Side-chain swaps in a nanobody designed against a bacterial flavoprotein domain

The target is a bacterial flavoprotein domain-containing protein.

Target sequence: MFDILVLLPCTGNTIAKLANGITDTPALMAAKAHLRNNRPLLISLSTNDALGMNMKNIGILMNTKHIFFIPFAQDNPGKKPNSMISHTELLIPSIEAALEGRQIQPVIGGAPCVE

Starting nanobody, numbered sequentially along the chain: QVQLVESGGGPVEAGGSLRLSCAASGRTFSDYWIAWFRQAPGKEREFLSVLVGSTGITSIADSVKGRFTMSRDPAKITVYLQMNGLKPEDTAVYYCAANYIEDDGVLPINLKKADWGQGTQVTVSS

Predicted starting complex, target first:
Amino acid sequence: MFDILVLLPCTGNTIAKLANGITDTPALMAAKAHLRNNRPLLISLSTNDALGMNMKNIGILMNTKHIFFIPFAQDNPGKKPNSMISHTELLIPSIEAALEGRQIQPVIGGAPCVE
Amino acid sequence: QVQLVESGGGPVEAGGSLRLSCAASGRTFSDYWIAWFRQAPGKEREFLSVLVGSTGITSIADSVKGRFTMSRDPAKITVYLQMNGLKPEDTAVYYCAANYIEDDGVLPINLKKADWGQGTQVTVSS
Repeated sequence: MFDILVLLPCTGNTIAKLANGITDTPALMAAKAHLRNNRPLLISLSTNDALGMNMKNIGILMNTKHIFFIPFAQDNPGKKPNSMISHTELLIPSIEAALEGRQIQPVIGGAPCVE
Repeated sequence: QVQLVESGGGPVEAGGSLRLSCAASGRTFSDYWIAWFRQAPGKEREFLSVLVGSTGITSIADSVKGRFTMSRDPAKITVYLQMNGLKPEDTAVYYCAANYIEDDGVLPINLKKADWGQGTQVTVSS
């Protein structure tokens, strides 16, 4: 029933390796096996270079079947302009959507206002 | 394999409150993710809340948000589910689920590999 794998946190190194087919850690091996079986993989990205070198890798993963993201945004655009983190309070709604084959929306931008 | 013990279930009147407890085996909270689920008669198991021990991240299902809250005992590997404003539709067996987070929380959370408690019955009378 809950046949889903969550990478939390999914760091810049993990994002880059996953996007480029590198499976040199247990997490990456598990992710590759999960995707090979057409099962959802949910990514909670947390990286300081999301808008830098890793932007292309995030783009590859967002365009990959069975990969879904917990919604994410810049956490500190004034002091860390390339950094993005996930709204991890949305973990359960993101899991539910991914199990139905849906990407929860909005995936990028301002967080839902939760005081 | 994580051993889990739920407690705190029972009968309660509509509008009432209960606090469920889940005690996990082991010594280090940061090694685990721990979650609450429930299963009403004739329905599939519903994911309610999760705490990721390594990060302290919590999430709670929209269906119970504002009524149910998850907390932990800082001295033990024990999590709580505080259930307020209970309704007859909350009647279910409530399950605790957990497993290790390998490699200091870098490894995936694999819900398929969850270890489960025996469950505790919550019955809300109208």

Every structure and outcome here reflects how a predictive model sees the interface, and none comes from an experiment.

The first design swaps S59V in the nanobody's CDR2 and G105H and I109F in its CDR3, and it ranks far lower than the start, which remains the incumbent. Originally, S59 hydrogen-bonds to the target backbone at E89, L91 and I92, G105 grazes target P9, and I109 pairs its backbone with target V6. The variant has no reliable placement. Valine's lack of a hydroxyl is a plausible cause, although no swap is tested alone.

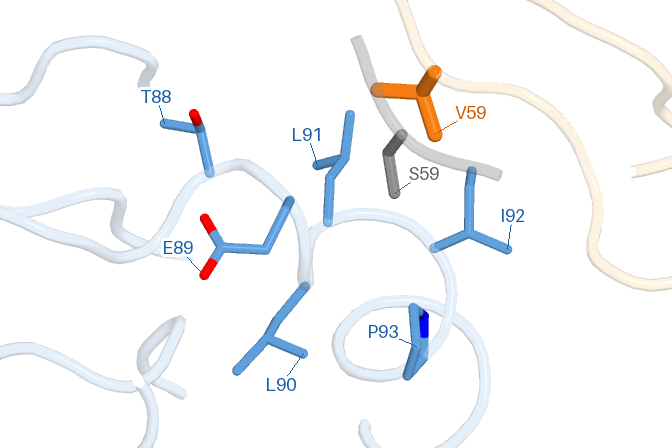
S59V beside target residues T88 to P93, with the old side chain gray, the new one orange and the target blue. Throughout, dashed lines are the polar contacts of just the one model drawn; a bond that most other predictions lack is treated as absent in the text.

L111P, in CDR3, has a positive predicted effect and gives the new incumbent. L111 lay against target F2, I4 and I95 and made a backbone hydrogen bond with I4, whereas P111 rests on target M1 and F2. The pose shifts: binder I109 moves its backbone pairing from target V6 to I4, binder G105 pairs with target L8, and binder D104 and V106 reach target A27 and L5, respectively. Proline has no amide hydrogen to donate, so it may disfavor the old pairing and let the loop settle into a better register.

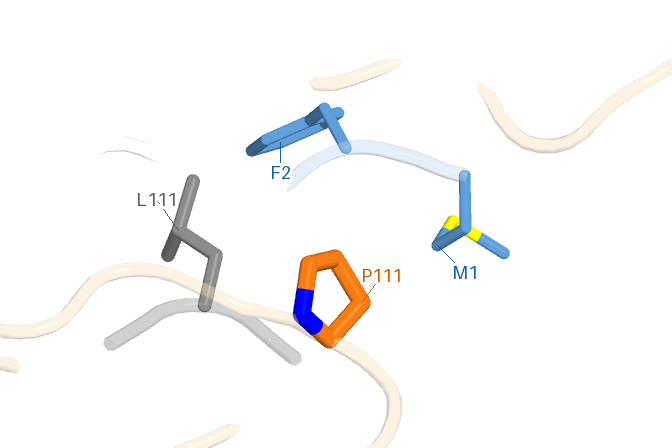
L111P near target M1 and F2, with the old binder laid onto the new pose.

Combining V106M, P111M and K112W in CDR3 is inferior by the score, and the swaps are dropped. M106 keeps valine's contacts with target L5, L7 and A27 and adds A30. M111 adds a backbone hydrogen bond with target F2, while W112 touches target M1 as lysine did. Elsewhere, amid other gains and losses, binder I109 stops packing against target F2 and V6. That may outweigh the additions, but the contacts do not settle it.

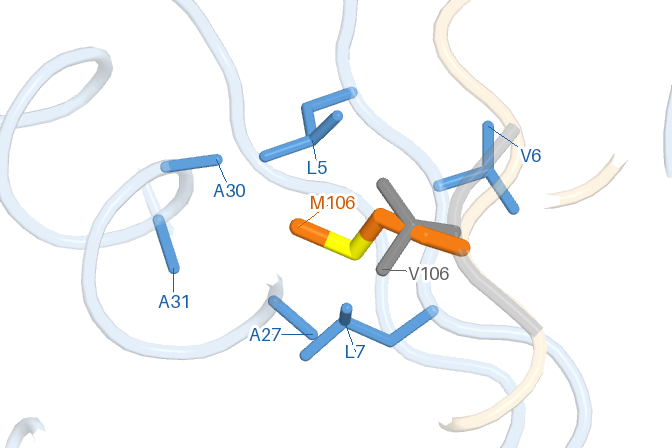
V106M among target L5, V6, L7, A27, A30 and A31.

With I57Q in CDR2 and V106P in CDR3, the predicted effect is strongly negative. In the incumbent, which stands, I57 leans on target T88 and V106 covers the nonpolar target patch of L5, L7 and A27. No dependable pose emerges for the variant. Proline could distort a segment whose neighbors pair with the target backbone, and glutamine makes a nonpolar contact polar, so either may contribute.

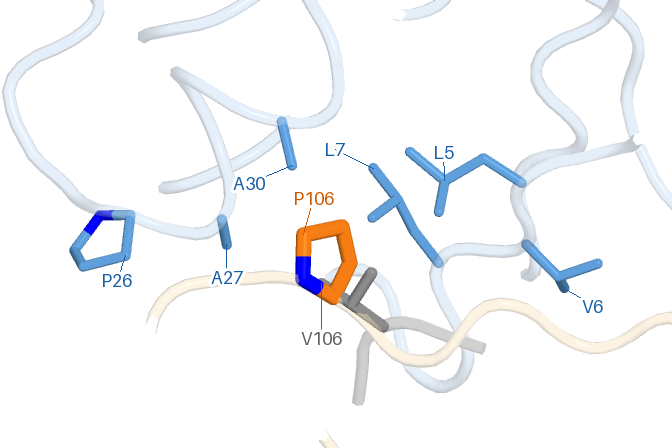
V106P with target L5, V6, L7, P26, A27 and A30.

The CDR3 swaps D103V, I109D and N110S rank far lower and are discarded. Beforehand, D103 only brushes target A27, N110 lies against target D3, and I109 sits among target F2, I4 and V6. Afterward, the nanobody cannot be placed with confidence. Putting a charged aspartate into that hydrophobic setting is the most evident chemical cost, though its share is unknown.

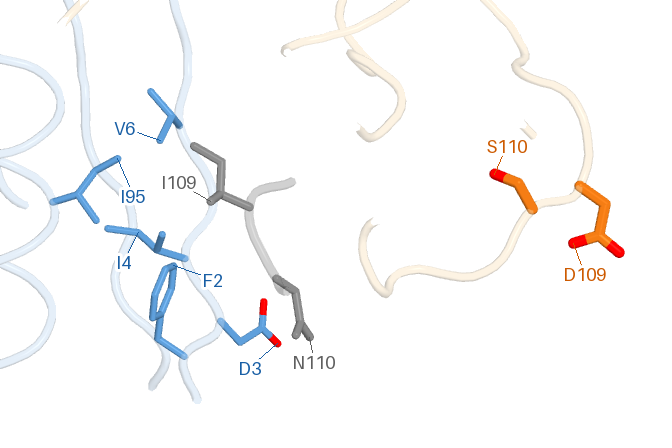
I109D and N110S laid onto the earlier pose, near target F2, D3, I4, V6 and I95.

A design with L107M, P108H and K113L, all in CDR3, is superior by the score and becomes the incumbent. M107 retains leucine's backbone hydrogen bond with target V6 and now packs against target V6 and L8. Where P108 scarcely met target I4 and L5, H108 hydrogen-bonds to target D3 and contacts target L5 and H34. Position 113 makes no lasting contact in either form. The gains at 107 and 108 probably offset what is lost between binder I109 and target V6 and between binder K112 and target M1, but the credit cannot be divided.

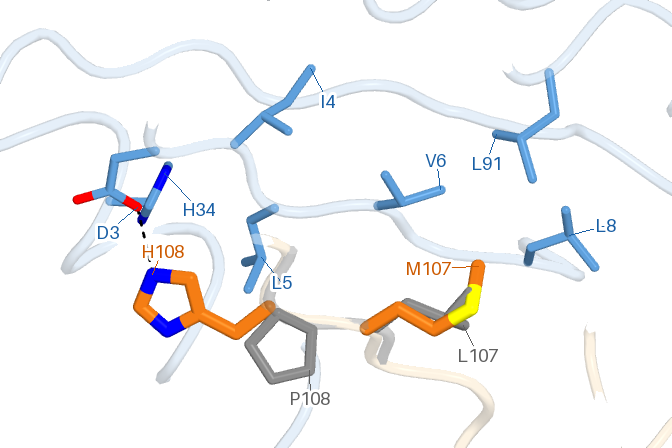
L107M and P108H with target D3, I4, L5, V6, L8, H34 and L91.

I57L and S59R in CDR2, together with G105I in CDR3, are far inferior by the score, leaving the incumbent in place. There, I57 touches target L8 and T88, S59 bonds to the target backbone, and G105 pairs with target L8. The variant yields no trustworthy complex. Arginine seems too long to reproduce serine's close approach, although the other swaps may also matter.

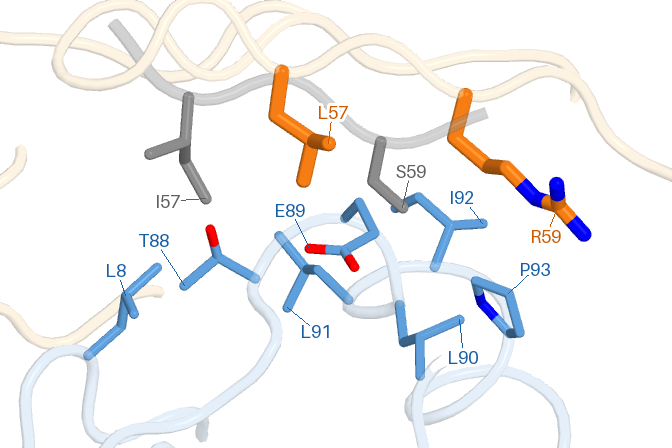
S59R and I57L beside target L8 and T88 to P93.

The predicted effect of S59L in CDR2 with P111K in CDR3 is strongly negative, and neither is kept. Leucine cannot make serine's side-chain hydrogen bonds to target E89, L91 and I92, and lysine replaces the ring that rests on target M1 and F2. With the new pose uncertain, damage at either site is only an inference.

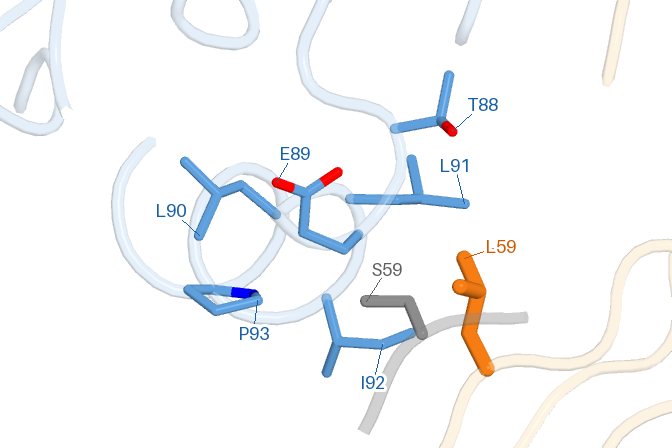
S59L beside target T88 to P93.

On its own, the CDR3 swap N110V ranks lower and is set aside. Valine lies against target D3 much as asparagine did, and binder I109 regains target V6. However, binder H108 loses its hydrogen bond to target D3 and its contact with target H34, which suggests that the cost is paid through a neighboring residue.

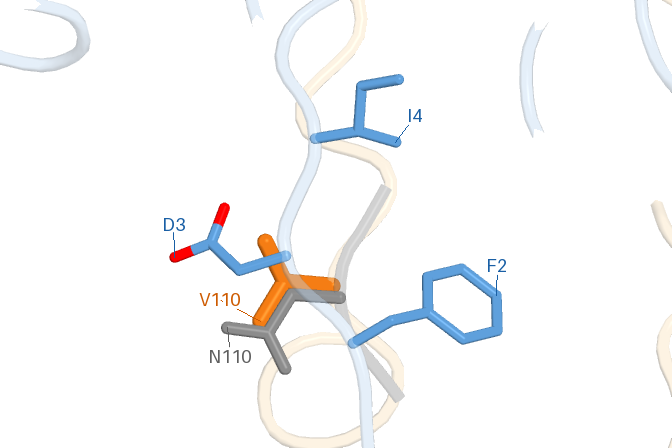
N110V near target F2, D3 and I4.

I57H, in CDR2, ranks about level with the incumbent and is not adopted. Isoleucine touched target L8 and T88, while histidine gives up L8 and adds a hydrogen bond to T88. Binder M107 also loses its packing against target V6 and L8, and binder K112 regains target M1. The polar gain and the nonpolar losses appear roughly to cancel.

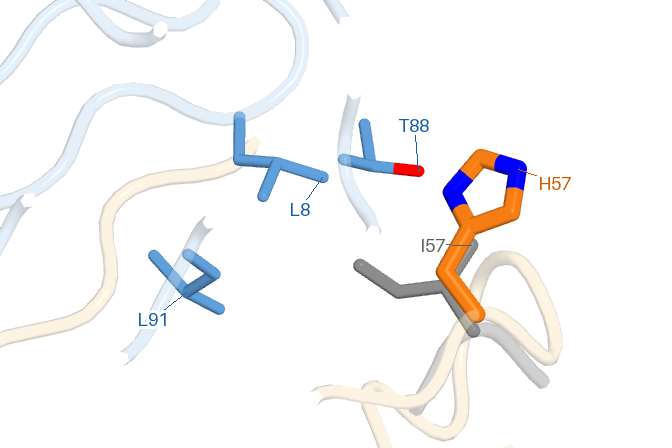
I57H with target L8, T88 and L91.

A design joining V50M in CDR2 to I109K and P111W in CDR3 ranks far lower, so the incumbent holds. The old side chains all meet hydrophobic target residues: V50 meets L91 and I92, I109 meets F2 and I4, and P111 meets M1 and F2. No credible pose is found for their replacements. A charge at 109 again accompanies a large decline, although added bulk at 50 or 111 could also be responsible.

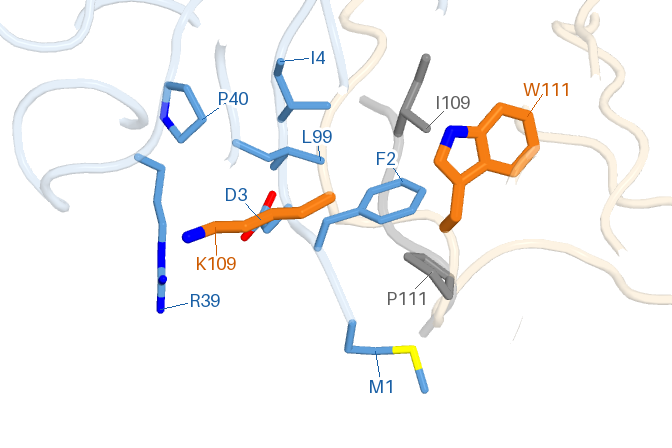
I109K and P111W laid onto the earlier pose, with target M1 to I4, R39, P40 and L99.

For T58I in CDR2, the predicted effect is neutral, and threonine stays. T58 skims target T88 and E89, and I58 skims only E89. Binder I109 loses its packing against target I4 without evident cost. Position 58 seems too peripheral for this swap to matter.

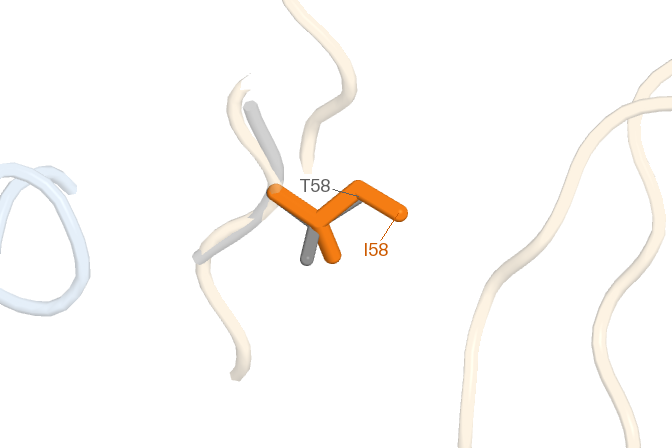
T58I, with no target residue close enough to be drawn.

N110Q in CDR3 is inferior by the score and is not carried forward. The longer amide keeps asparagine's contact with target D3 and even adds a hydrogen bond to it, but binder H108 parts from target H34. Valine at 110 brings the same loss, so asparagine may best accommodate the nearby histidine. An extra hydrogen bond need not improve an interface.

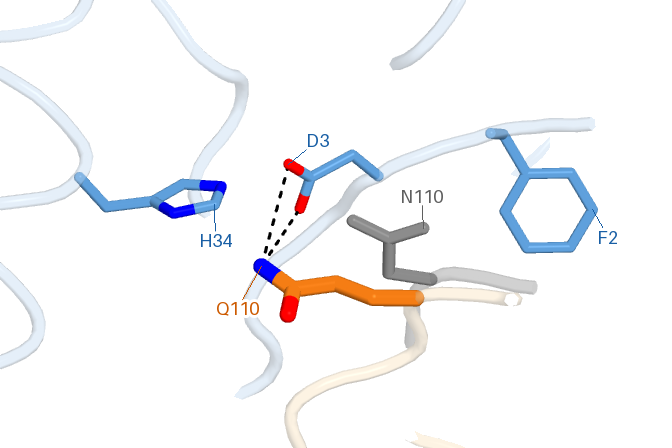
N110Q near target F2, D3 and H34.

Together, E102I and G105T in CDR3 rank higher and form the new incumbent. E102 had no persistent contact, and I102 just reaches target P26. T105 preserves glycine's backbone hydrogen bond with target L8. Binder D103 now settles against target P26, while binder D104 and I109 lose packing against target A27 and I4, respectively. Threonine might stiffen the paired segment, and the approach to P26 might help, but these small contact changes do not clearly explain the gain.

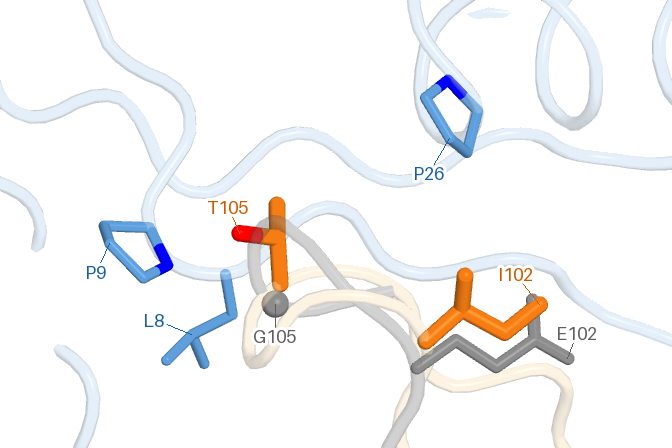
G105T and E102I with target L8, P9 and P26.

S59W in CDR2 with N110R in CDR3 has a strongly negative predicted effect, and the incumbent is retained. The swaps remove the serine bonded to the target backbone and the asparagine beside target D3, and the resulting placement is unreliable. Tryptophan is probably too large for the serine's site, and other replacements of N110 are unfavorable even alone.

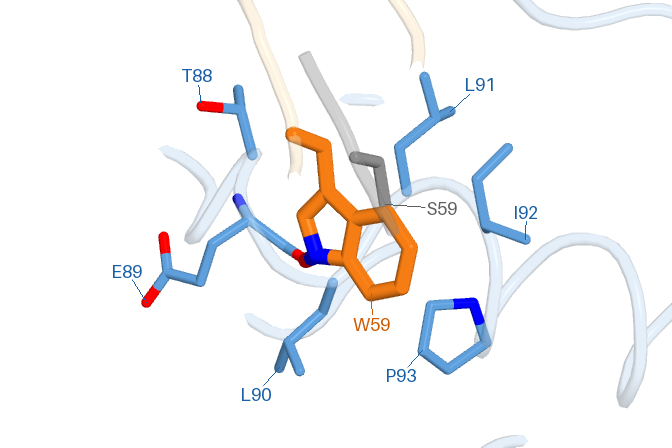
S59W beside target T88 to P93.

The best design overall carries E102I, G105T, L107M, P108H, L111P and K113L. It ranks far higher than the start, and its interface is predicted with confidence.

Final sequence: QVQLVESGGGPVEAGGSLRLSCAASGRTFSDYWIAWFRQAPGKEREFLSVLVGSTGITSIADSVKGRFTMSRDPAKITVYLQMNGLKPEDTAVYYCAANYIIDDTVMHINPKLADWGQGTQVTVSS

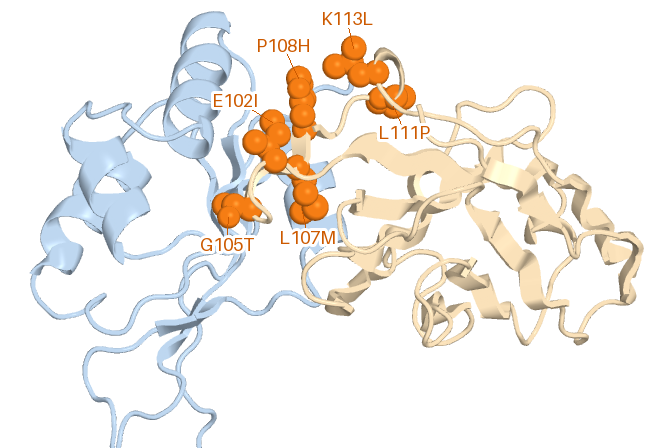
The whole final complex, with the target pale blue, the binder pale orange and the side chains that differ from the start as orange spheres.

Against this target, the predictions favor a CDR3 that runs along the target's N-terminal strand, with binder T105, M107 and I109 pairing backbone to backbone with target L8, V6 and I4. Proline at 111, the only swap shown to help by itself, appears to set this register. Nonpolar side chains suit binder positions 106, 107 and 109, while histidine at 108 and asparagine at 110 suit the region around target D3. Outside CDR3, binder framework residues F37 and F47 and CDR2 residue V50 cover the hydrophobic target surface of F2, L91, I92 and I95, and the small hydroxyl side chain of binder S59 engages the target backbone.

The predictions tolerate histidine at 57 and isoleucine at 58 without rewarding them, and they disfavor valine or glutamine at 110. They also argue against replacing S59, placing a charge or an aromatic ring at 109, or putting proline at 106. Every design with one of those changes ranks far lower, although each also carries other swaps.